# Nanobody variants against a radical SAM protein

The target is a radical SAM protein from Clostridiaceae. Its binding site consists mostly of loops, bordered by charged residues on helix and strand.

Target sequence: MPCGINNLLIGGYNDSREEIERLCSWIAEIDKNIPLHLSRYYPTYKFNAPATAVESIIRAREIAKKYLNYVYIGNVSNIDNSTYCPRCNNILVERKGYATRVLVDSNKCPDCGETIKIII

Starting nanobody (VHH) sequence: QVKLEESGGGSVQAGGSLRLSCAASGHIYRIINWGWFRQVPGKEREGVARIRSSNGRTWYADSVRDRFTISQDNAKNTVYLQMNSLKLEDTAIYYCTLKYYDSYTGYRVNSVWGQGTQVTVSS

A model of the two together, with the target as the first chain:
């Protein structure tokens, strides 16, 4: 997975649209190509809020992608964490379970020519 | 060798609807995704919509979001583009594209493009 910022989403605490947009706006002012990882919270002995709903995390990713080019979801099984071209959505890296396949041989999208600014 | 056949293009009045289809023939081990692109003469080709075959996740260009819907029928190796509320600026040649594997052990994706189908929107 690309190196970047990790944000733990806890339902009712930091998963509102406004909070996600504020975080993503701040990151985007630095660099839209910084990878963002949105991770699912699970209850622990010290903090017993309910586990974050998967639908809420998926919604959070869609909000974040309006600001940032590369957004990933952590701590959810069977999630689409492939890397896509930010301009035309061509698949650049297929991720399925633990398997990773790089589908391009340069730093440019073969379908639209967009420069891919992350380390794949 | 995989080939794509587009259909459903034509002329329609602004505000109308069209449905494009694109069927793949030939040997496919696994489809990765489908896409629709369009090109207006004198302009660069632009991405319109994509669908990830394995999970149905979609993507749309901002210019068509909420008006166009991409869908797939994996049993028929076919992708569709439902185009509603058509505008004059939607006039273009529409191309389908497919990314797929032809074997389990392949390490490169294969790409194929259709011949294109004309969509003309008039006032």
């Amino acid at each position: 997975m690309p190196c970047g910022i990790n944000n733990l989403l806890i339902g009712g605490y930091n998963d509102s649209r406004e909070e996600i947009e504020r975080l993503c706006s701040w990151i985007a002012e630095i660099d839209k190509n910084i990878p963002l990882h949105l991770s699912r919270y699970y209850p622990t002995y010290k903090f017993n809020a309910p586990a974050t709903a998967v639908e809420s995390i998926i919604r959070a990713r869609e909000i974040a992608k309006k600001y940032l080019n590369y957004v990933y979801i952590g701590n959810v099984s069977n999630i689409d964490n492939s890397t896509y071209c930010p301009r035309c959505n061509n698949i650049l890296v297929e991720r399925k379970g633990y398997a990773t396949r790089v589908l391009v041989d340069s730093n440019k999208c073969p379908d639209c020519g967009e420069t891919i600014k992350i380390i794949i | 060798q995989v080939k794509l056949e587009e259909s459903g293009g034509g002329s329609v009045q602004a505000g109308g609807s069209l449905r494009l289809s694109c069927a793949a023939s030939g040997h496919i081990y696994r489809i990765i995704n489908w896409g629709w692109f369009r090109q207006v003469p004198g302009k660069e080709r632009e991405g319109v919509a994509r669908i990830r075959s394995s999970n149905g996740r979609t993507w749309y260009a901002d210019s068509v979001r909420d008006r166009f819907t991409i869908s797939q029928d994996n049993a028929k190796n076919t992708v569709y583009l439902q185009m509603n509320s058509l505008k004059l600026e939607d006039t273009a040649i529409y191309y389908c594209t497919l990314k797929y594997y032809d074997s389990y052990t392949g390490y490169r994706v294969n790409s194929v493009w259709g011949q294109g189908t004309q969509v003309t929107v008039s006032s």

Numbering is sequential along each chain and follows no antibody scheme. The target's loops supply D80, S82, Y84, R87 to I91, L103, P110 and D111. R61, E62 and K65 are helical, while E94, K96 and R101 lie in strands.

All structures and binding effects are computed, not measured, and may be mistaken. Each trial is compared with the template, meaning the best design up to that point.

## 1. R50V

The change is R50V, in CDR2, and the binder's predicted hold on the target is far looser. In the template, R50 forms a salt bridge with target D111, hydrogen-bonds to the backbone of C88 and N89, and rests against C88, N89 and N90. With valine, no reliable binding pose emerges. A short, nonpolar side chain can supply neither the charge nor the hydrogen bonds, which probably accounts for the loss.

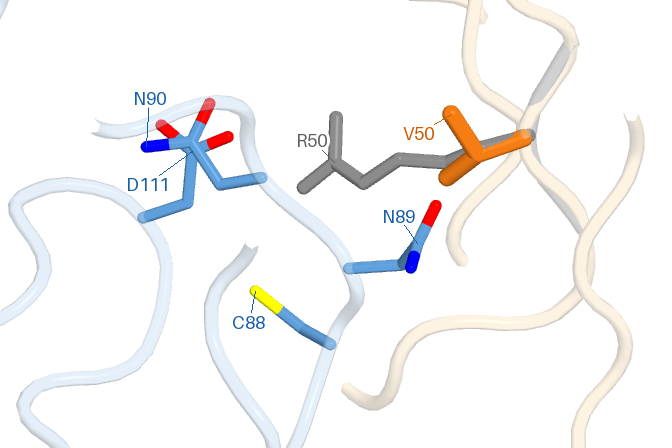
R50V overlaid on the template's pose, with the old side chain in gray, the new one in orange, and target C88, N89, N90 and D111 in blue. Here and below, any dashes link polar atoms that lie close in one sampled model; the text follows the consensus of the predictions, so the two can differ.

## 2. S54D

Introduced into CDR2, S54D improves the predicted affinity. The serine has no stable partner, whereas the aspartate forms a salt bridge with target K96. Elsewhere, binder R45 gains a hydrogen bond to the backbone of target D111, and binder R57 settles against target D80. The new charge pair is the likeliest source of the gain, and it may also offset the repulsion between K96 and binder R30. S54D is carried forward.

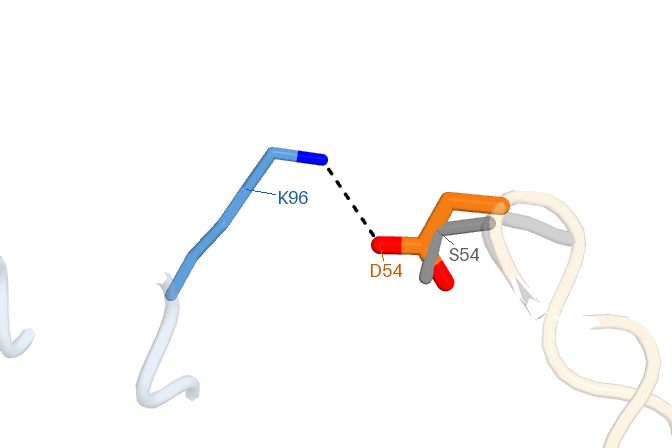
S54D with target K96.

## 3. K99R

The modelled interaction of the K99R variant keeps roughly the strength of the template's. In CDR3, K99 makes a salt bridge with target D111. Arginine instead lies against target N90 and hydrogen-bonds to it and to the backbone of I91 and L103.

Binder R50 gains packing against target C88, but binder D54 now sits near the like-charged target E94. Binder R52 and Y101 also lose their packing against target I91 and R101, respectively. The gains and losses appear to cancel, and the template keeps K99.

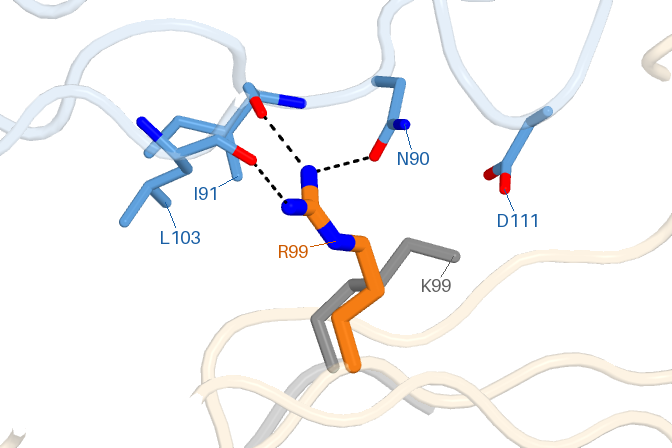
K99R with target N90, I91, L103 and D111.

## 4. N110S

The N110S change in CDR3 is predicted to hurt binding badly. Binder N110 has no persistent contact with the target, yet the serine variant cannot be placed with confidence. The contacts do not explain this, although the asparagine might help to shape CDR3. N110 stays.

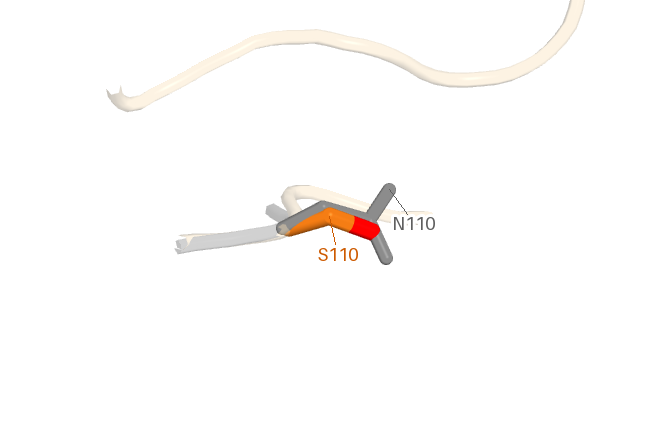
N110S overlaid on the template's pose, with no target residue near enough to draw.

## 5. R30Y

When R30Y is put into CDR1, computed affinity for the target falls sharply. R30 forms a salt bridge with target E94 while lying close to the like-charged K96. The tyrosine variant has no dependable pose, so its contacts are unknown. A bulky aromatic ring may be a poor match for this charged patch. The change is dropped.

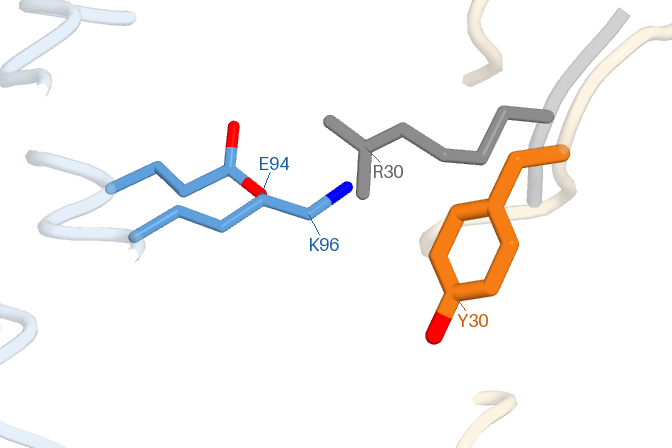
R30Y with target E94 and K96.

## 6. R30L

With R30L, the predicted hold on the target is much looser. Leucine gives up the salt bridge to target E94 and finds no lasting contact in return. Like tyrosine, it puts a largely hydrophobic group beside target E94 and K96. These two trials do not separate the cost of that group from the cost of losing the charge. The template keeps R30.

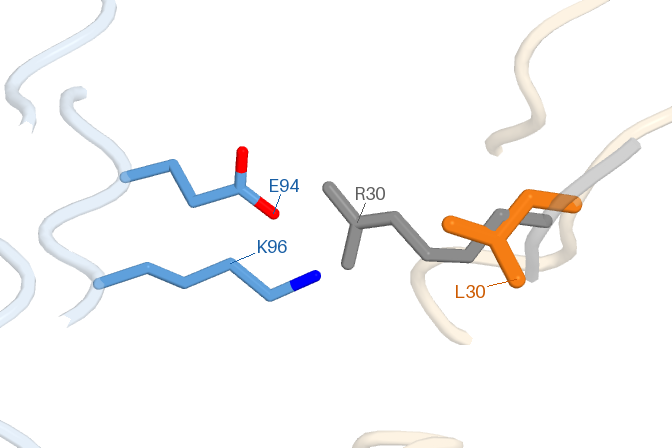
R30L with target E94 and K96.

## 7. I32T

Introduced into CDR1, I32T severely compromises the expected affinity. Binder I32 makes a hydrophobic contact with target I91, and with threonine the model settles on no convincing pose. The smaller, more polar side chain presumably covers I91 less well. I32 is retained.

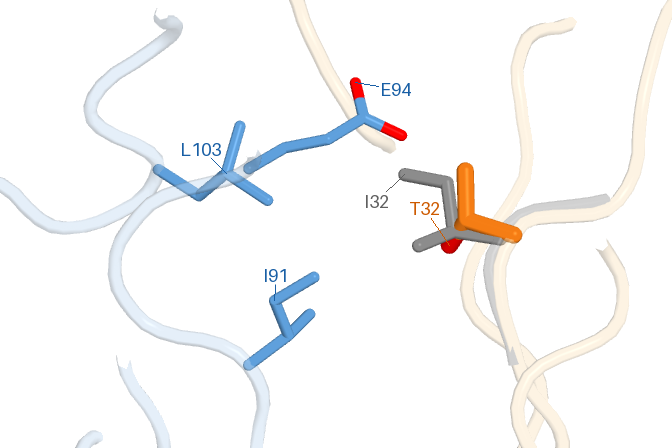
I32T overlaid on the template's pose, with target I91, E94 and L103.

## 8. G106R

The predicted interaction of the G106R variant is about as strong as the template's. In CDR3, the backbone of G106 hydrogen-bonds to target R101, whereas the new arginine only grazes that residue. This suggests that neither the hydrogen bond nor the added side chain matters much. The change is not adopted.

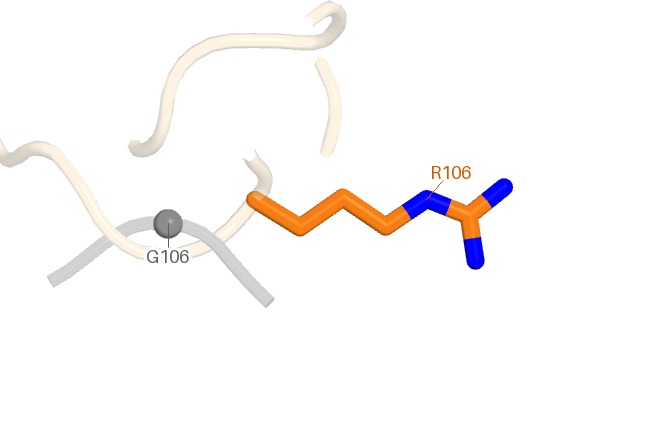
G106R, with no target residue near enough to draw.

## 9. R50S

The R50S change seems to hurt modelled binding greatly. It removes the arginine that pairs with target D111, hydrogen-bonds to the backbone of C88 and N89, and lies against N89 and N90. No trustworthy pose results. Serine is polar, unlike valine, but it is uncharged and probably too short to reach these partners. R50 stays.

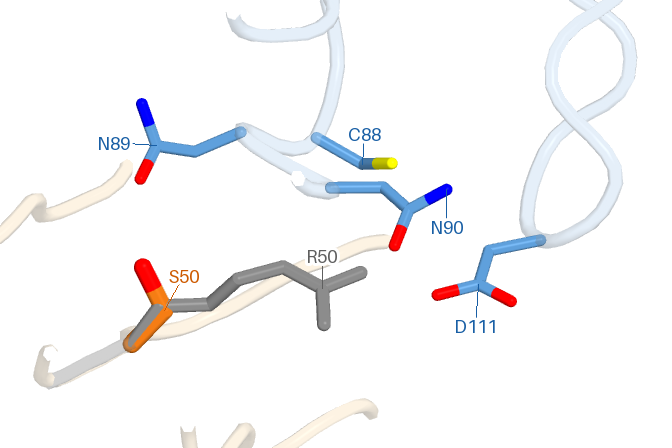
R50S overlaid on the template's pose, with target C88, N89, N90 and D111.

## 10. R50Y

When R50Y is put into the binder, predicted affinity drops steeply. The arginine's contacts with target C88 to N90 and D111 give way to an uncertain pose. Tyrosine offers bulk and a hydroxyl but cannot form a salt bridge, so size alone appears insufficient. The template is unchanged.

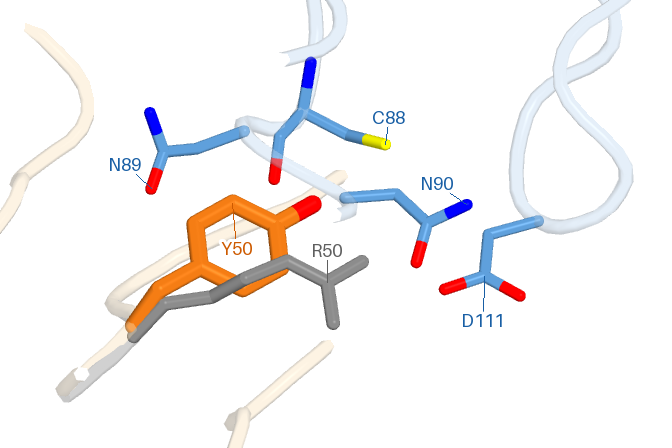
R50Y overlaid on the template's pose, with target C88, N89, N90 and D111.

## 11. R50Q

The change is R50Q, and the computed hold on the target is far looser. Glutamine is flexible and can donate hydrogen bonds, yet this variant also lacks a reliable pose. Taken with valine, serine and tyrosine, it suggests that the position needs arginine's combination of reach, charge for target D111, and multiple donors for the backbone of target C88 and N89. R50 is kept.

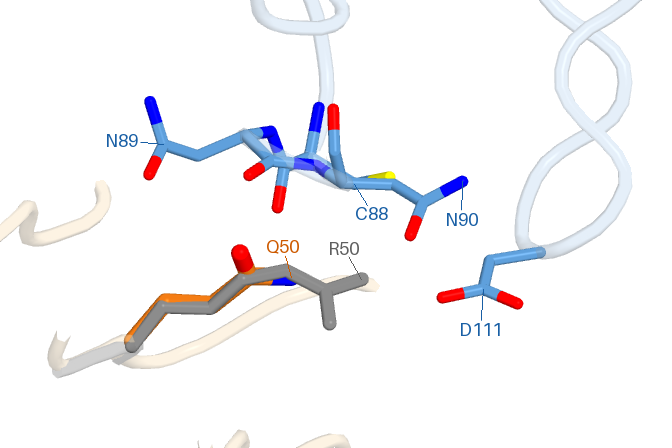
R50Q overlaid on the template's pose, with target C88, N89, N90 and D111.

## 12. N33L

Introduced into CDR1, N33L gives an improved predicted affinity. The asparagine only brushes target N89 and I91, whereas leucine packs against N90 and I91. It plausibly extends the hydrophobic contact that neighbouring binder I32 makes with I91. Binder D54 comes near the like-charged target E94, but the added packing seems to outweigh any repulsion. N33L is carried forward alongside S54D.

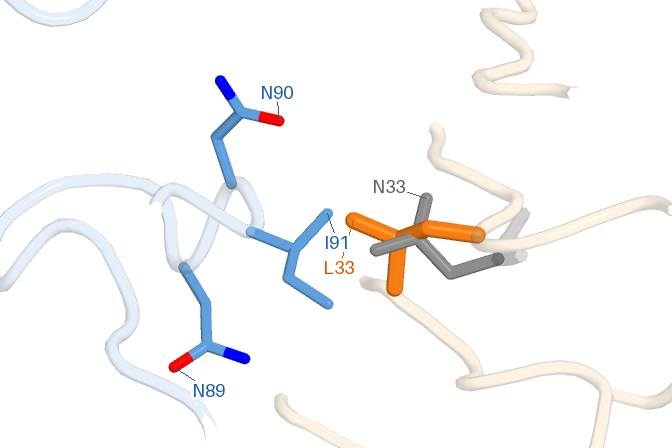
N33L with target N89, N90 and I91.

## 13. W59Q

The modelled interaction of the W59Q variant loses a great deal of strength against the template. In CDR2, W59 lies against target C88 and N89, and with glutamine the binder cannot be positioned reliably. The broad indole ring probably gives this loop a surface that a small, flexible amide cannot. W59 stays.

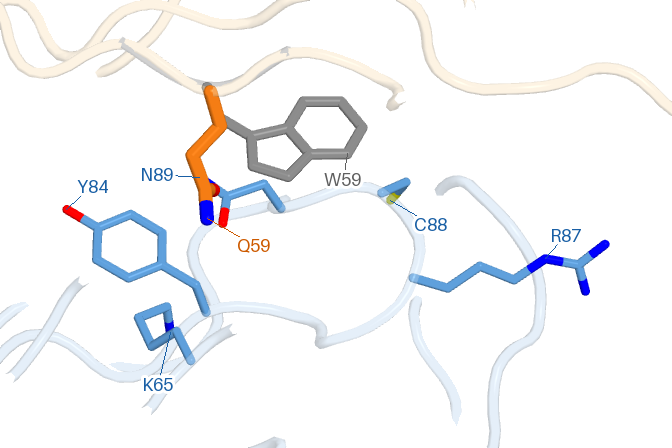
W59Q overlaid on the template's pose, with target K65, Y84, R87, C88 and N89.

## 14. R30N

The R30N change seems to do little to predicted binding. Asparagine holds no regular contact with the target, so both the salt bridge to E94 and the unfavorable proximity to K96 disappear. Loss of the salt bridge alone is therefore unlikely to explain the tyrosine and leucine results. The position may prefer a hydrophilic side chain, although the template now includes N33L, which makes the comparison imperfect. R30 is retained.

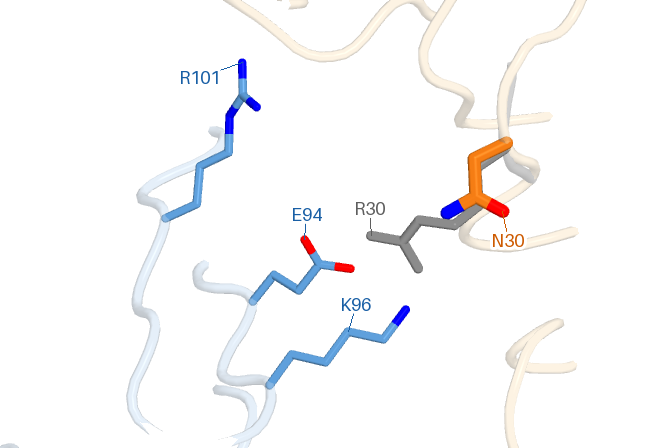
R30N with target E94, K96 and R101.

## 15. R57K

When R57K is put into CDR2, expected affinity holds about level. R57 forms salt bridges with target E62 and D80 and rests against D80, close to the like-charged R61 and K65. Lysine has the same positive neighbours but keeps only the D80 bridge, and binder Y101 loses its packing against target E94. A positive charge paired with D80 may be enough here. The template keeps R57.

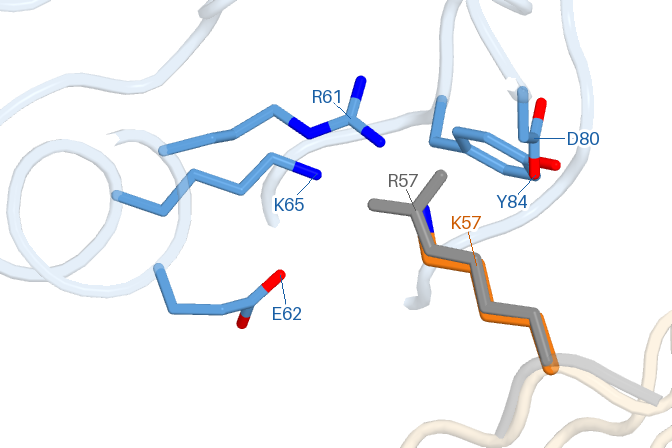
R57K with target R61, E62, K65, D80 and Y84.

## Final design

The best design is S54D+N33L. It is predicted to bind far better than the starting nanobody, and its interface is modelled with moderate confidence.

Final sequence: QVKLEESGGGSVQAGGSLRLSCAASGHIYRIILWGWFRQVPGKEREGVARIRSDNGRTWYADSVRDRFTISQDNAKNTVYLQMNSLKLEDTAIYYCTLKYYDSYTGYRVNSVWGQGTQVTVSS

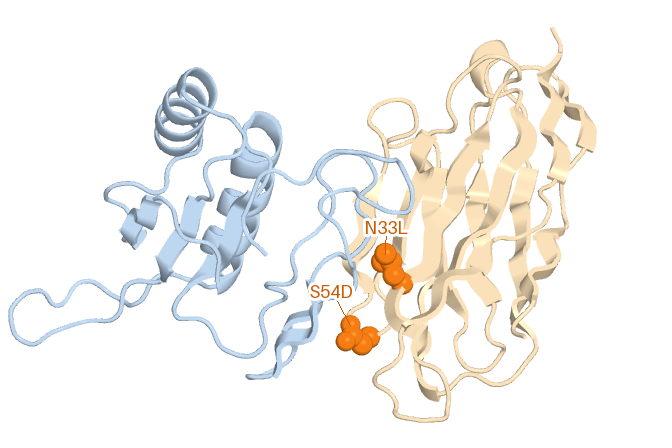
The whole final complex, with the target in pale blue, the binder in pale orange, and the side chains changed by S54D+N33L as orange spheres.

## What this target wants from a binder

The predictions favor a binder that grips the target's C88 to I91 loop together with D111. Binder R50 engages both, and none of the four replacements tried can stand in for it. Around it, the models prefer substantial hydrophobic side chains: W59 against target C88 and N89, and I32 and L33 against target I91. Binder F37, R45 and W113 also contact target D111, and binder R52 links target D80, S82, Y84, I91 and E94, but these four positions are untested.

At the charged border of the site, the predictions favor aspartate at binder position 54, opposite target K96. They accept either arginine or lysine at binder positions 57 and 99, arginine or asparagine at 30, and glycine or arginine at 106.

They disfavor replacing R50, putting smaller polar residues at 32 or 59, and putting leucine or tyrosine at 30. They also favor keeping binder N110, a reminder that a residue with no stable target contact is not necessarily free to change.